# Shaping a minibinder for GreA

The target, transcription elongation factor GreA from candidate-phyla bacteria: MRLPKRQSHELRRDTSDEPIYLTPEGKRKLERDLLRLDTKERPEAIQDVSQAVQKGDLSENAEYQEARSRLSRIEARIHRIREKLTYAMIIKRPKSGQIDIGSVVTLSVNKSKKTYAIVGSQEVNAARGRISYVSPLGSALMGRKKGETVNVQTESGTVLYSIQDVK

The starting minibinder, 86 residues long: GPLTKKEKKENEELAKSIISKQGPGLKKLSPLTRKNIKEMIKAVALKGKLTPKQIVDEVYEKAQPLFFPKEIKTIKKIFEKYLASQ

Computed backbone of the complex, before any changes:
């Protein structure tokens, strides 16, 4: 059944269909996490399961059940990281001065300056200035250059940003 | 001016209190958005001597261009419930 009377459903598609994008730093972090999981955490969890098996009845042993649950979570995380590393598109620094995924943009708003890195949804950290390329601000910035202005609609009104620098 | 070590510790505790009192409401957000909002509360709390209301109001204003409108509506509702309960 389809109900496309209004555009409200189209606003949500940006998050559900987004390709996985990683910065080079994000890729290196996942590679380090994978190495740690593969060489340290998984072997330790396997050993914990083995020790719990040696101690007695597997079906009623809380230590065994906890160890198996931990191992399962580690293996699921390894699987997810491998998928991200296999299928992610690696963001490169823009060449043209146009804002793109991977750009670091300095903006002026109300005489204050703010610096944002444009990233994929997997690497968003608003407190550290990493914003999604599909967020209201991120999408308004895509393709723009130093010296341009953009308007962003918010619940409190329209906010005007001036692009001071693009790196 | 910059916060003293004592003031910084007090503001960190205030941020923790605000976060804990929002409890179940924050679980309506995705794990990543929830983490981002918690980090914003902490960052705003460290700017100076702000009341809990001033902190959540500033987080709400700063979040608006950075998250999808549906997420912002959820955040607003969470913050309004928190403030009404204080």
């Amino acid at each position: 059944m389809r109900l496309p009377k209004r555009q409200s459903h189209e606003l949500r598609r940006d998050t559900s269909d987004e390709p996985i994008y990683l910065t080079p730093e994000g890729k290196r972090k996942l590679e380090r996490d994978l190495l740690r999981l593969d060489t340290k955490e998984r072997p330790e969890a396997i050993q914990d399961v083995s020790q719990a098996v040696q101690k007695g009845d597997l079906s009623e042993n809380a230590e065994y059940q906890e160890a198996r649950s931990r191992l399962s979570r580690i293996e699921a995380r390894i699987h997810r990281i491998r998928e991200k590393l296999t299928y992610a598109m690696i963001i490169k620094r823009p060449k043209s001065g146009q804002i793109d995924i991977g750009s670091v943009v300095t903006l002026s708003v109300n005489k204050s300056k703010k610096t944002y890195a444009i990233v994929g949804s997997q690497e968003v950290n608003a407190a550290r200035g990493r914003i999604s390329y599909v967020s209201p601000l991120g999408s308004a910035l895509m393709g723009r250059k130093k010296g341009e202005t953009v308007n962003v609609q918010t619940e409190s009104g329209t906010v005007l940003y001036s692009i001071q620098d693009v790196k | 001016g910059p916060l003293t070590k004592k003031e910084k510790k007090e503001n960190e505790e205030l941020a923790k209190s605000i976060i804990s009192k929002q409890g179940p409401g924050l679980k309506k957000l995705s794990p990543l958005t929830r983490k981002n909002i918690k980090e914003m509360i902490k960052a705003v709390a460290l700017k100076g001597k702000l009341t809990p209301k001033q902190i959540v109001d500033e987080v709400y204003e700063k979040a608006q261009p950075l998250f999808f409108p549906k997420e912002i509506k959820t955040i607003k509702k969470i913050f309004e419930k928190y403030l009404a309960s204080q």

The site includes a target loop spanning Val124 to Ala127, a hydrophobic patch formed by Tyr116, Ile131 and Leu137, and a polar loop spanning Thr154 to Ser156. The binder's second helix meets the first loop, while its third helix reaches the patch and the polar loop. Every structure and outcome here is a computer prediction, with no laboratory measurement behind it.

## Candidate 1

Problem: What happens if the binder changes glutamate 61 to arginine, leucine 66 to tyrosine and lysine 70 to arginine? Glu61 hydrogen-bonds to target Ser156, Leu66 sits in the hydrophobic patch, and Lys70 grazes target Ser8.

Solution: The calculation strongly disfavors this set and finds no reliable binding arrangement. Tyrosine may be too large and polar for the patch, though the other swaps could contribute.

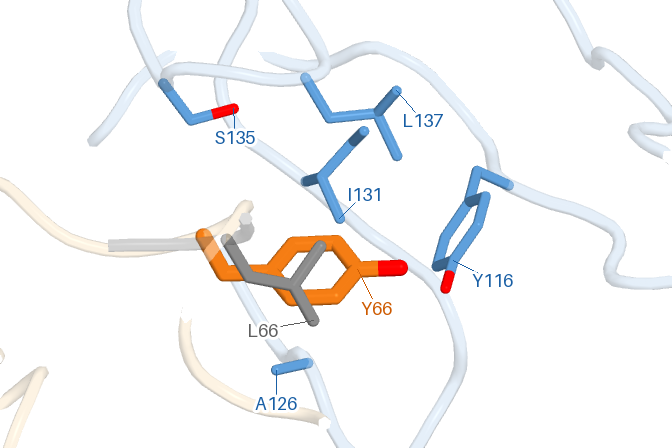
Leucine 66 to tyrosine, with the old side chain gray, the new one orange, and target residues including Tyr116, Ile131 and Leu137 blue. The close-ups each come from a single predicted structure, whose polar contacts are dashed; the description keeps to bonds found in a majority of the models.

## Candidate 2

Problem: In helix 2, Asn36 hydrogen-bonds to the backbone of target Val124 and Ala126, while Glu39 brushes target Ala127. How do asparagine 36 to isoleucine and glutamate 39 to tyrosine fare?

Solution: The pair is predicted to be highly deleterious, leaving the binder's placement uncertain. One plausible cause is that isoleucine's side chain cannot make those hydrogen bonds.

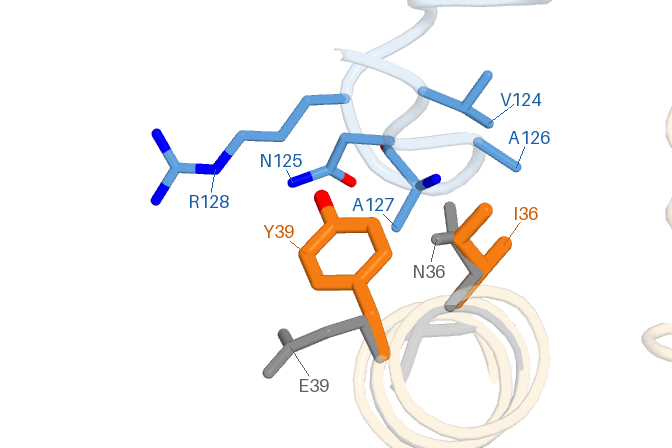
Asparagine 36 to isoleucine and glutamate 39 to tyrosine, beside target Val124 through Arg128.

## Candidate 3

Problem: Take glutamate 39 to glutamine, methionine 40 to valine and leucine 66 to isoleucine. Glu39 skims target Ala127, Met40 rests against target Ala126 and Ala127, and Leu66 occupies the patch. What follows?

Solution: These swaps are heavily disfavored, and no convincing complex emerges. Valine and isoleucine branch near the backbone, which may suit both the helices and the target surface poorly.

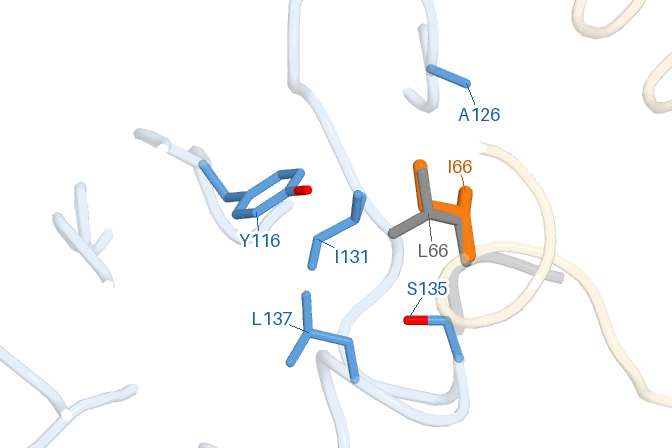
Leucine 66 to isoleucine, among target Tyr116, Ile131 and Leu137.

## Candidate 4

Problem: What about methionine 40 to proline, glutamate 61 to arginine and proline 65 to phenylalanine? Met40 covers target Ala126 and Ala127, Glu61 bonds to target Ser156, and Pro65 shares a backbone hydrogen bond with target Leu137.

Solution: The predicted effect is severely deleterious, with no dependable docking. Proline probably disrupts helix 2, and replacing Pro65 may disturb the backbone pairing.

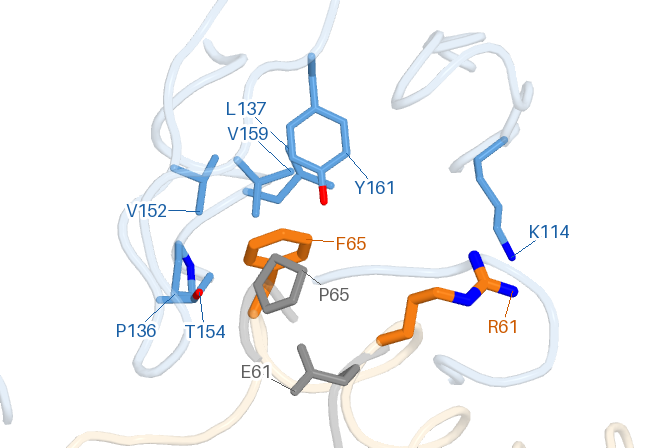
Proline 65 to phenylalanine and glutamate 61 to arginine, near target Lys114, Leu137 and Tyr161.

## Candidate 5

Problem: Phe68, in the loop after helix 3, leans on target Asp14 and Val134, and Glu39 lightly touches target Ala127. What do glutamate 39 to leucine and phenylalanine 68 to valine do?

Solution: They are strongly disfavored by the calculation, which cannot place the binder with confidence. Valine may alter the loop's shape, or leucine may fit badly at the interface edge.

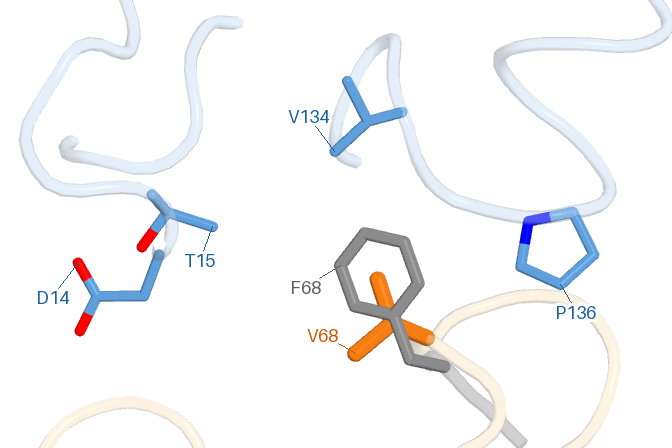
Phenylalanine 68 to valine, with target Asp14, Val134 and Pro136.

## Candidate 6

Problem: Consider glutamate 39 to aspartate, tyrosine 60 to histidine and isoleucine 72 to methionine. The old residues make only glancing contacts, Glu39 with target Ala127 and the others with the polar loop. Which way does this go?

Solution: The combination is predicted to be deleterious. Met72 presses against target Glu155, but Asn36 loses its hydrogen bond to target Val124 and its packing with Asn125, and Glu61 loses its bond to target Ser156. These indirect losses seem to outweigh the gain.

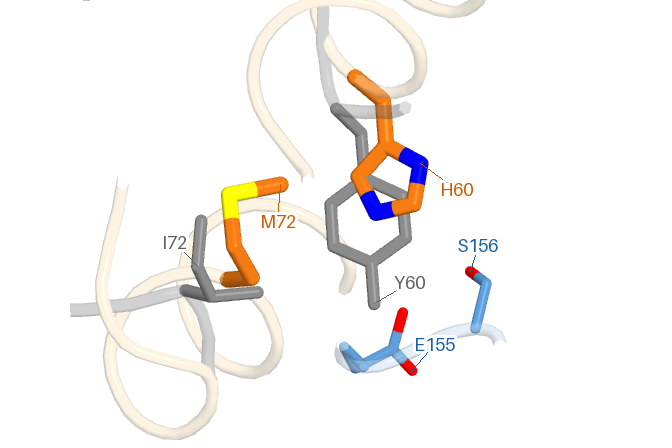
Tyrosine 60 to histidine and isoleucine 72 to methionine, beside target Glu155 and Ser156.

## Candidate 7

Problem: Leu66 lies against target Tyr116, Ile131 and Leu137, and Phe68 against target Asp14 and Val134. What comes of leucine 66 to alanine with phenylalanine 68 to aspartate?

Solution: The calculation sharply disfavors the pair, yielding no trustworthy complex. Alanine likely leaves the patch underfilled, and aspartate may repel target Asp14.

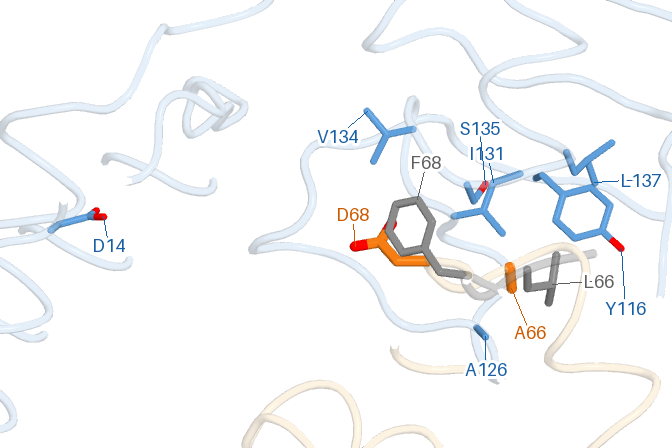
Leucine 66 to alanine and phenylalanine 68 to aspartate, with target Asp14, Tyr116, Val134 and Leu137.

## Candidate 8

Problem: How does the binder take glutamate 61 to histidine and isoleucine 72 to asparagine? Glu61 hydrogen-bonds to target Ser156, and Ile72, in helix 4, just reaches target Glu155.

Solution: The prediction is strongly deleterious, and the binding geometry is unresolved. Losing the glutamate's bond may matter, as may putting a polar, poor helix former in place of isoleucine.

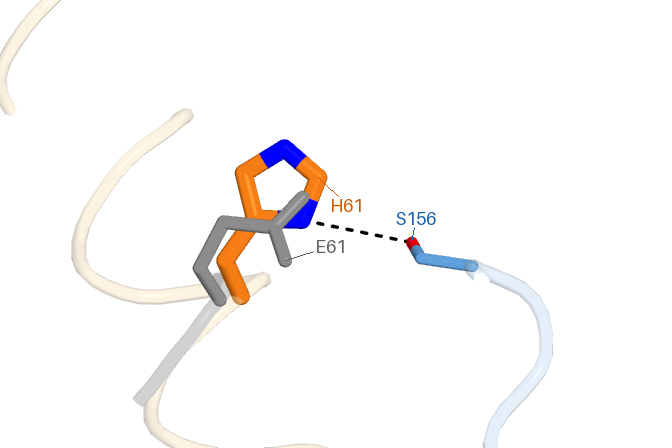
Glutamate 61 to histidine, next to target Ser156.

## Candidate 9

Problem: Now come leucine 32 to lysine, tyrosine 60 to glutamate and phenylalanine 68 to threonine. Leu32 grazes target Ser121 and Val124, Tyr60 skirts target Glu155 and Ser156, and Phe68 contacts target Asp14 and Val134. What would you expect?

Solution: This candidate is heavily disfavored, with no clear docking position. Repulsion between Glu60 and target Glu155 is one possible contributor.

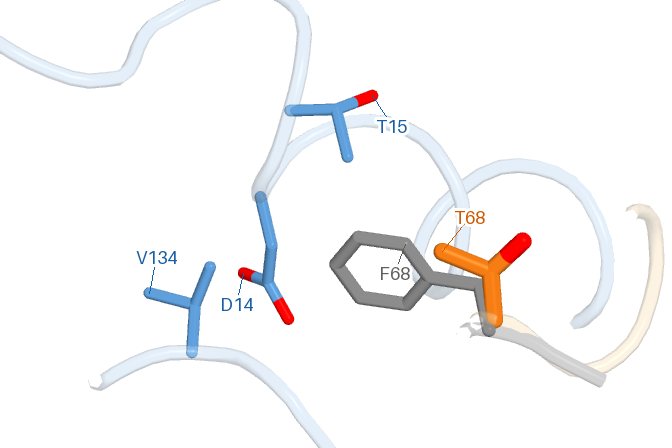
Phenylalanine 68 to threonine, near target Asp14, Thr15 and Val134.

## Candidate 10

Problem: Met40 lies over target Ala126 and Ala127, while Lys73 in helix 4 brushes target Glu155. What do methionine 40 to leucine and lysine 73 to arginine bring?

Solution: The pair is predicted to be beneficial, and both swaps carry forward in the best design so far. Leu40 keeps the alanine contacts, Arg73 packs against target Glu155 and forms a salt bridge with it, and Ile72 settles against the same residue. Arginine's broad, charged tip may explain the gain, although leucine could share the credit.

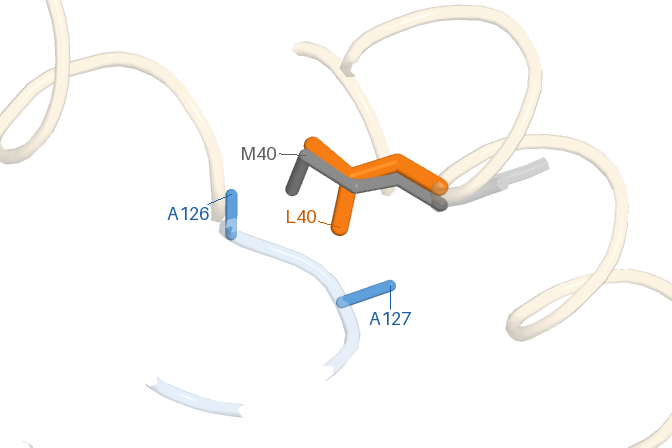
Methionine 40 to leucine, facing target Ala126 and Ala127.

## Candidate 11

Problem: What follows from asparagine 36 to methionine, leucine 40 to alanine and phenylalanine 68 to leucine? Asn36 bonds to the backbone of target Val124 and Ala126, Leu40 covers target Ala126 and Ala127, and Phe68 now meets target Arg13, Thr15 and Val134.

Solution: The calculation strongly disfavors the trio and gives no reliable complex. Helix 2 plausibly loses hydrogen bonding and nonpolar contact at once.

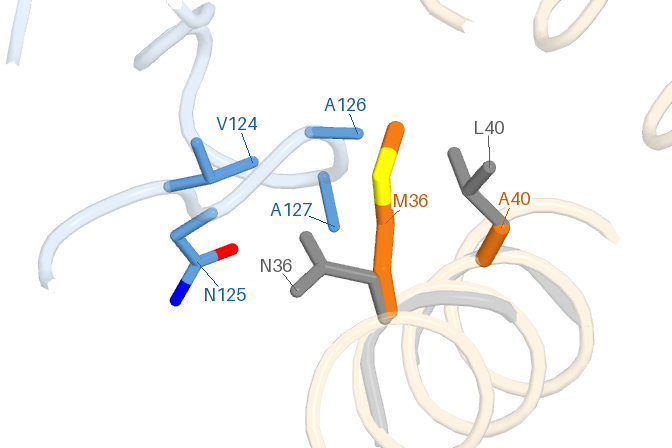
Asparagine 36 to methionine and leucine 40 to alanine, along target Val124 through Ala127.

## Candidate 12

Problem: Leu40 rests on target Ala126 and Ala127, Ala43 skims the latter, and Tyr60 borders the polar loop. How do leucine 40 to alanine, alanine 43 to methionine and tyrosine 60 to phenylalanine fare?

Solution: Together they are predicted to be highly deleterious, and the binder's position becomes uncertain. Bulk added one helical turn away apparently cannot replace Leu40, and may itself crowd the target.

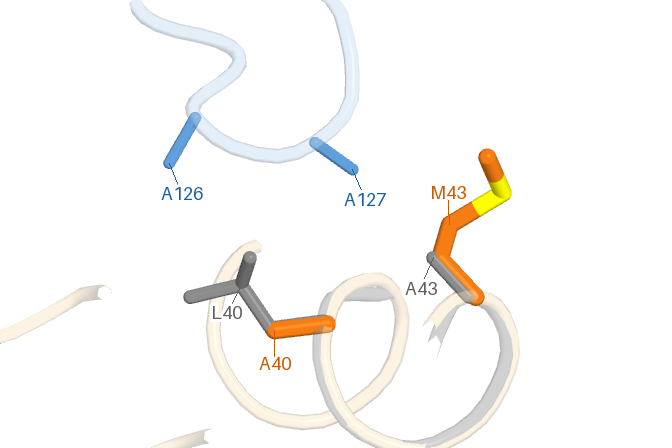
Leucine 40 to alanine and alanine 43 to methionine, beside target Ala126 and Ala127.

## Candidate 13

Problem: Try glutamate 39 to arginine and phenylalanine 67 to tyrosine. Glu39 grazes target Ala127, and Phe67, in the binder's loop, lies against target Ala126. What is the result?

Solution: The swaps are sharply disfavored, leaving no credible binding arrangement. The added hydroxyl may lack a partner, or arginine may be repelled by target Arg128.

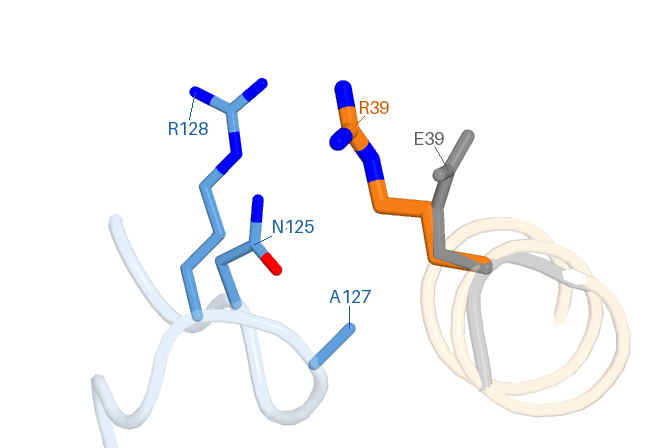
Glutamate 39 to arginine, near target Asn125, Ala127 and Arg128.

## Candidate 14

Problem: What about glutamate 12 to arginine, leucine 32 to glutamate and phenylalanine 68 to proline? Glu12 in helix 1 has no lasting target contact, Leu32 brushes target Ser121, Gln122 and Val124, and Phe68 leans on target Arg13, Thr15 and Val134.

Solution: This set is predicted to be deleterious. The binder's Arg12 and Pro68 make no persistent contact, while Glu32 still grazes target Ser121 and Val124. The cost could come from lost ring packing or from a charge beside the nonpolar valine.

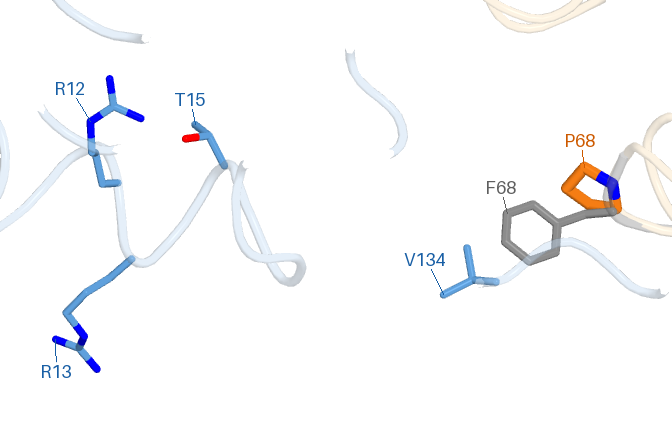
Phenylalanine 68 to proline, with target Arg13, Thr15 and Val134.

## Candidate 15

Problem: Lys62 sits near target Lys114, Gln64 hydrogen-bonds along the polar loop, and Pro69 in helix 4 just reaches target Glu155. What do lysine 62 to leucine, glutamine 64 to lysine and proline 69 to isoleucine do?

Solution: The calculation favors them, so all three join the best design so far. Leu62 removes a pairing of like charges, Lys64 retains contact with target Thr154 and a hydrogen bond to Ser156, and Ile69 packs against target Thr154 and Glu155. Less repulsion and fuller packing are likely reasons.

The neighbors adjust too. Target Glu155 gains a hydrogen bond from Tyr60 and trades its salt bridge with Arg73 for one with Lys76. Pro65 now meets target Tyr161, while Asn36 and Phe68 lose their packing against target Val124 and Val134, respectively.

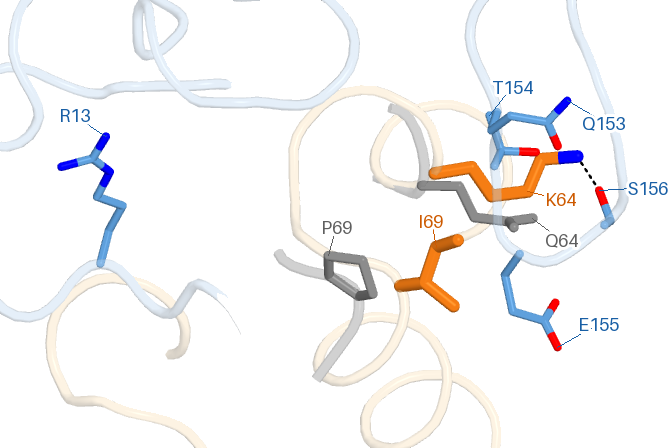
Glutamine 64 to lysine and proline 69 to isoleucine, by target Thr154, Glu155 and Ser156.

## Candidate 16

Problem: Next are lysine 64 to methionine, lysine 70 to histidine and isoleucine 72 to lysine. Lys64 bonds to target Ser156, Lys70 has no stable target partner, and Ile72 rests against target Glu155. How does this turn out?

Solution: The predicted effect is severely deleterious, with no well-defined complex. Methionine cannot donate lysine's hydrogen bond, and position 72 may need nonpolar packing more than a complementary charge.

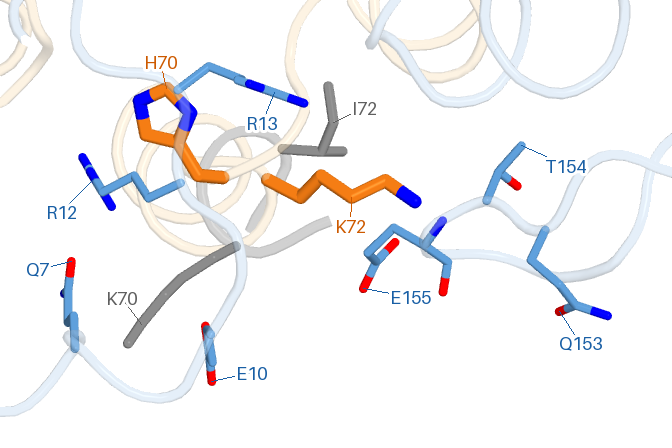
Lysine 70 to histidine and isoleucine 72 to lysine, with target Arg13, Thr154 and Glu155.

## Candidate 17

Problem: Glu39 skims target Ala127, Phe68 lightly touches target Val134 and Pro136, and Tyr82 in helix 4 makes no regular target contact. What comes of glutamate 39 to aspartate, phenylalanine 68 to proline and tyrosine 82 to phenylalanine?

Solution: The swaps are predicted to be beneficial, and all are kept. Asp39 and Pro68 make only faint contacts and Phe82 no steady ones, so their own contacts do not explain the gain. Elsewhere, Leu32 now packs against target Val124 and Asn36 against target Ala126, suggesting that helix 2 seats better. Asp39 and Pro68 each appear in an earlier, disfavored candidate, so a group's outcome need not apply to each member.

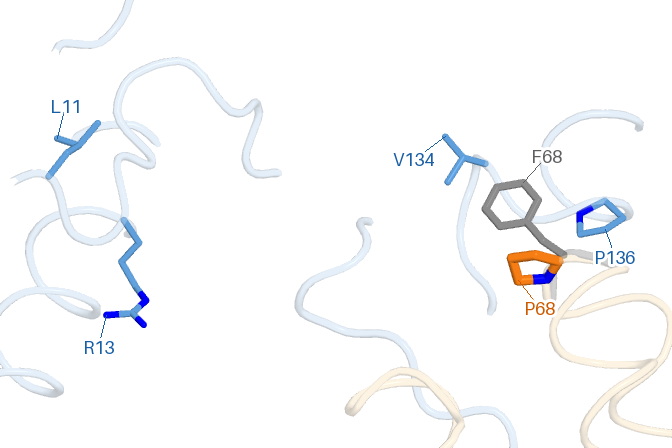
Phenylalanine 68 to proline, near target Arg13, Val134 and Pro136.

## Candidate 18

Problem: What happens with proline 65 to arginine, arginine 73 to proline and lysine 76 to arginine? Pro65 engages target Leu137 and Tyr161, while Arg73 lies against target Glu155 and Lys76 forms a salt bridge with it.

Solution: The calculation strongly disfavors this candidate and cannot dock it reliably. Proline likely distorts helix 4, and arginine may fit poorly at position 65.

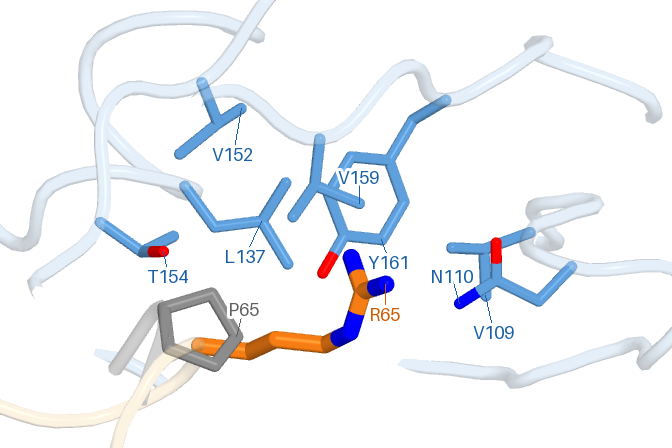
Proline 65 to arginine, among target Leu137, Val152 and Tyr161.

## What GreA wants from a binder

Candidate 17 is the best overall, and the calculation strongly favors it over the start. It carries Asp39, Leu40, Leu62, Lys64, Pro68, Ile69, Arg73 and Phe82.

Its sequence: GPLTKKEKKENEELAKSIISKQGPGLKKLSPLTRKNIKDLIKAVALKGKLTPKQIVDEVYELAKPLFPIKEIRTIKKIFEKFLASQ

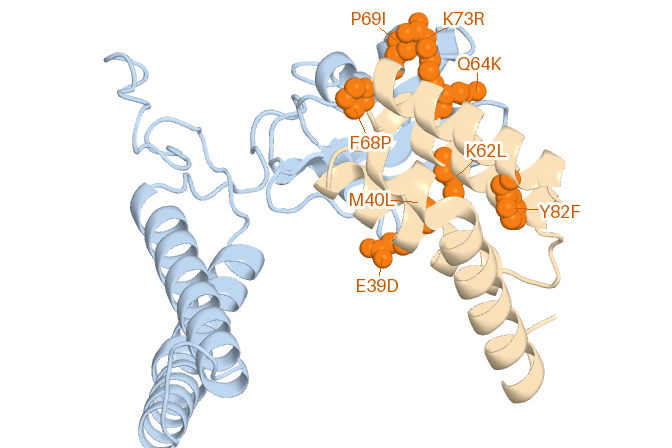
The final complex, with the target pale blue, the binder pale orange and side chains that differ from the start as orange spheres.

Because the swaps come in groups, preferences at single positions are inferences. At the center, the predictions favor Leu66 on the hydrophobic patch, flanked by Pro65 pairing with the backbone of target Leu137 and Phe67 against target Ala126. Along helix 2, they favor leucines at 32 and 40 for the target's valine and alanines, with an amide at 36 to bond to the backbone.

At the polar loop, they favor a hydrogen-bond donor at 64 for target Ser156 and a cluster around target Glu155: packing from Ile69, Ile72 and Arg73, a hydrogen bond from Tyr60, and a positive charge from Lys76. A neutral residue appears preferable near target Lys114, and position 68 need not be aromatic in the final setting.

The predictions disfavor combinations that reshape Leu66, replace Pro65, remove the amide at 36, shrink position 40, make position 72 polar, or put proline inside a contacting helix.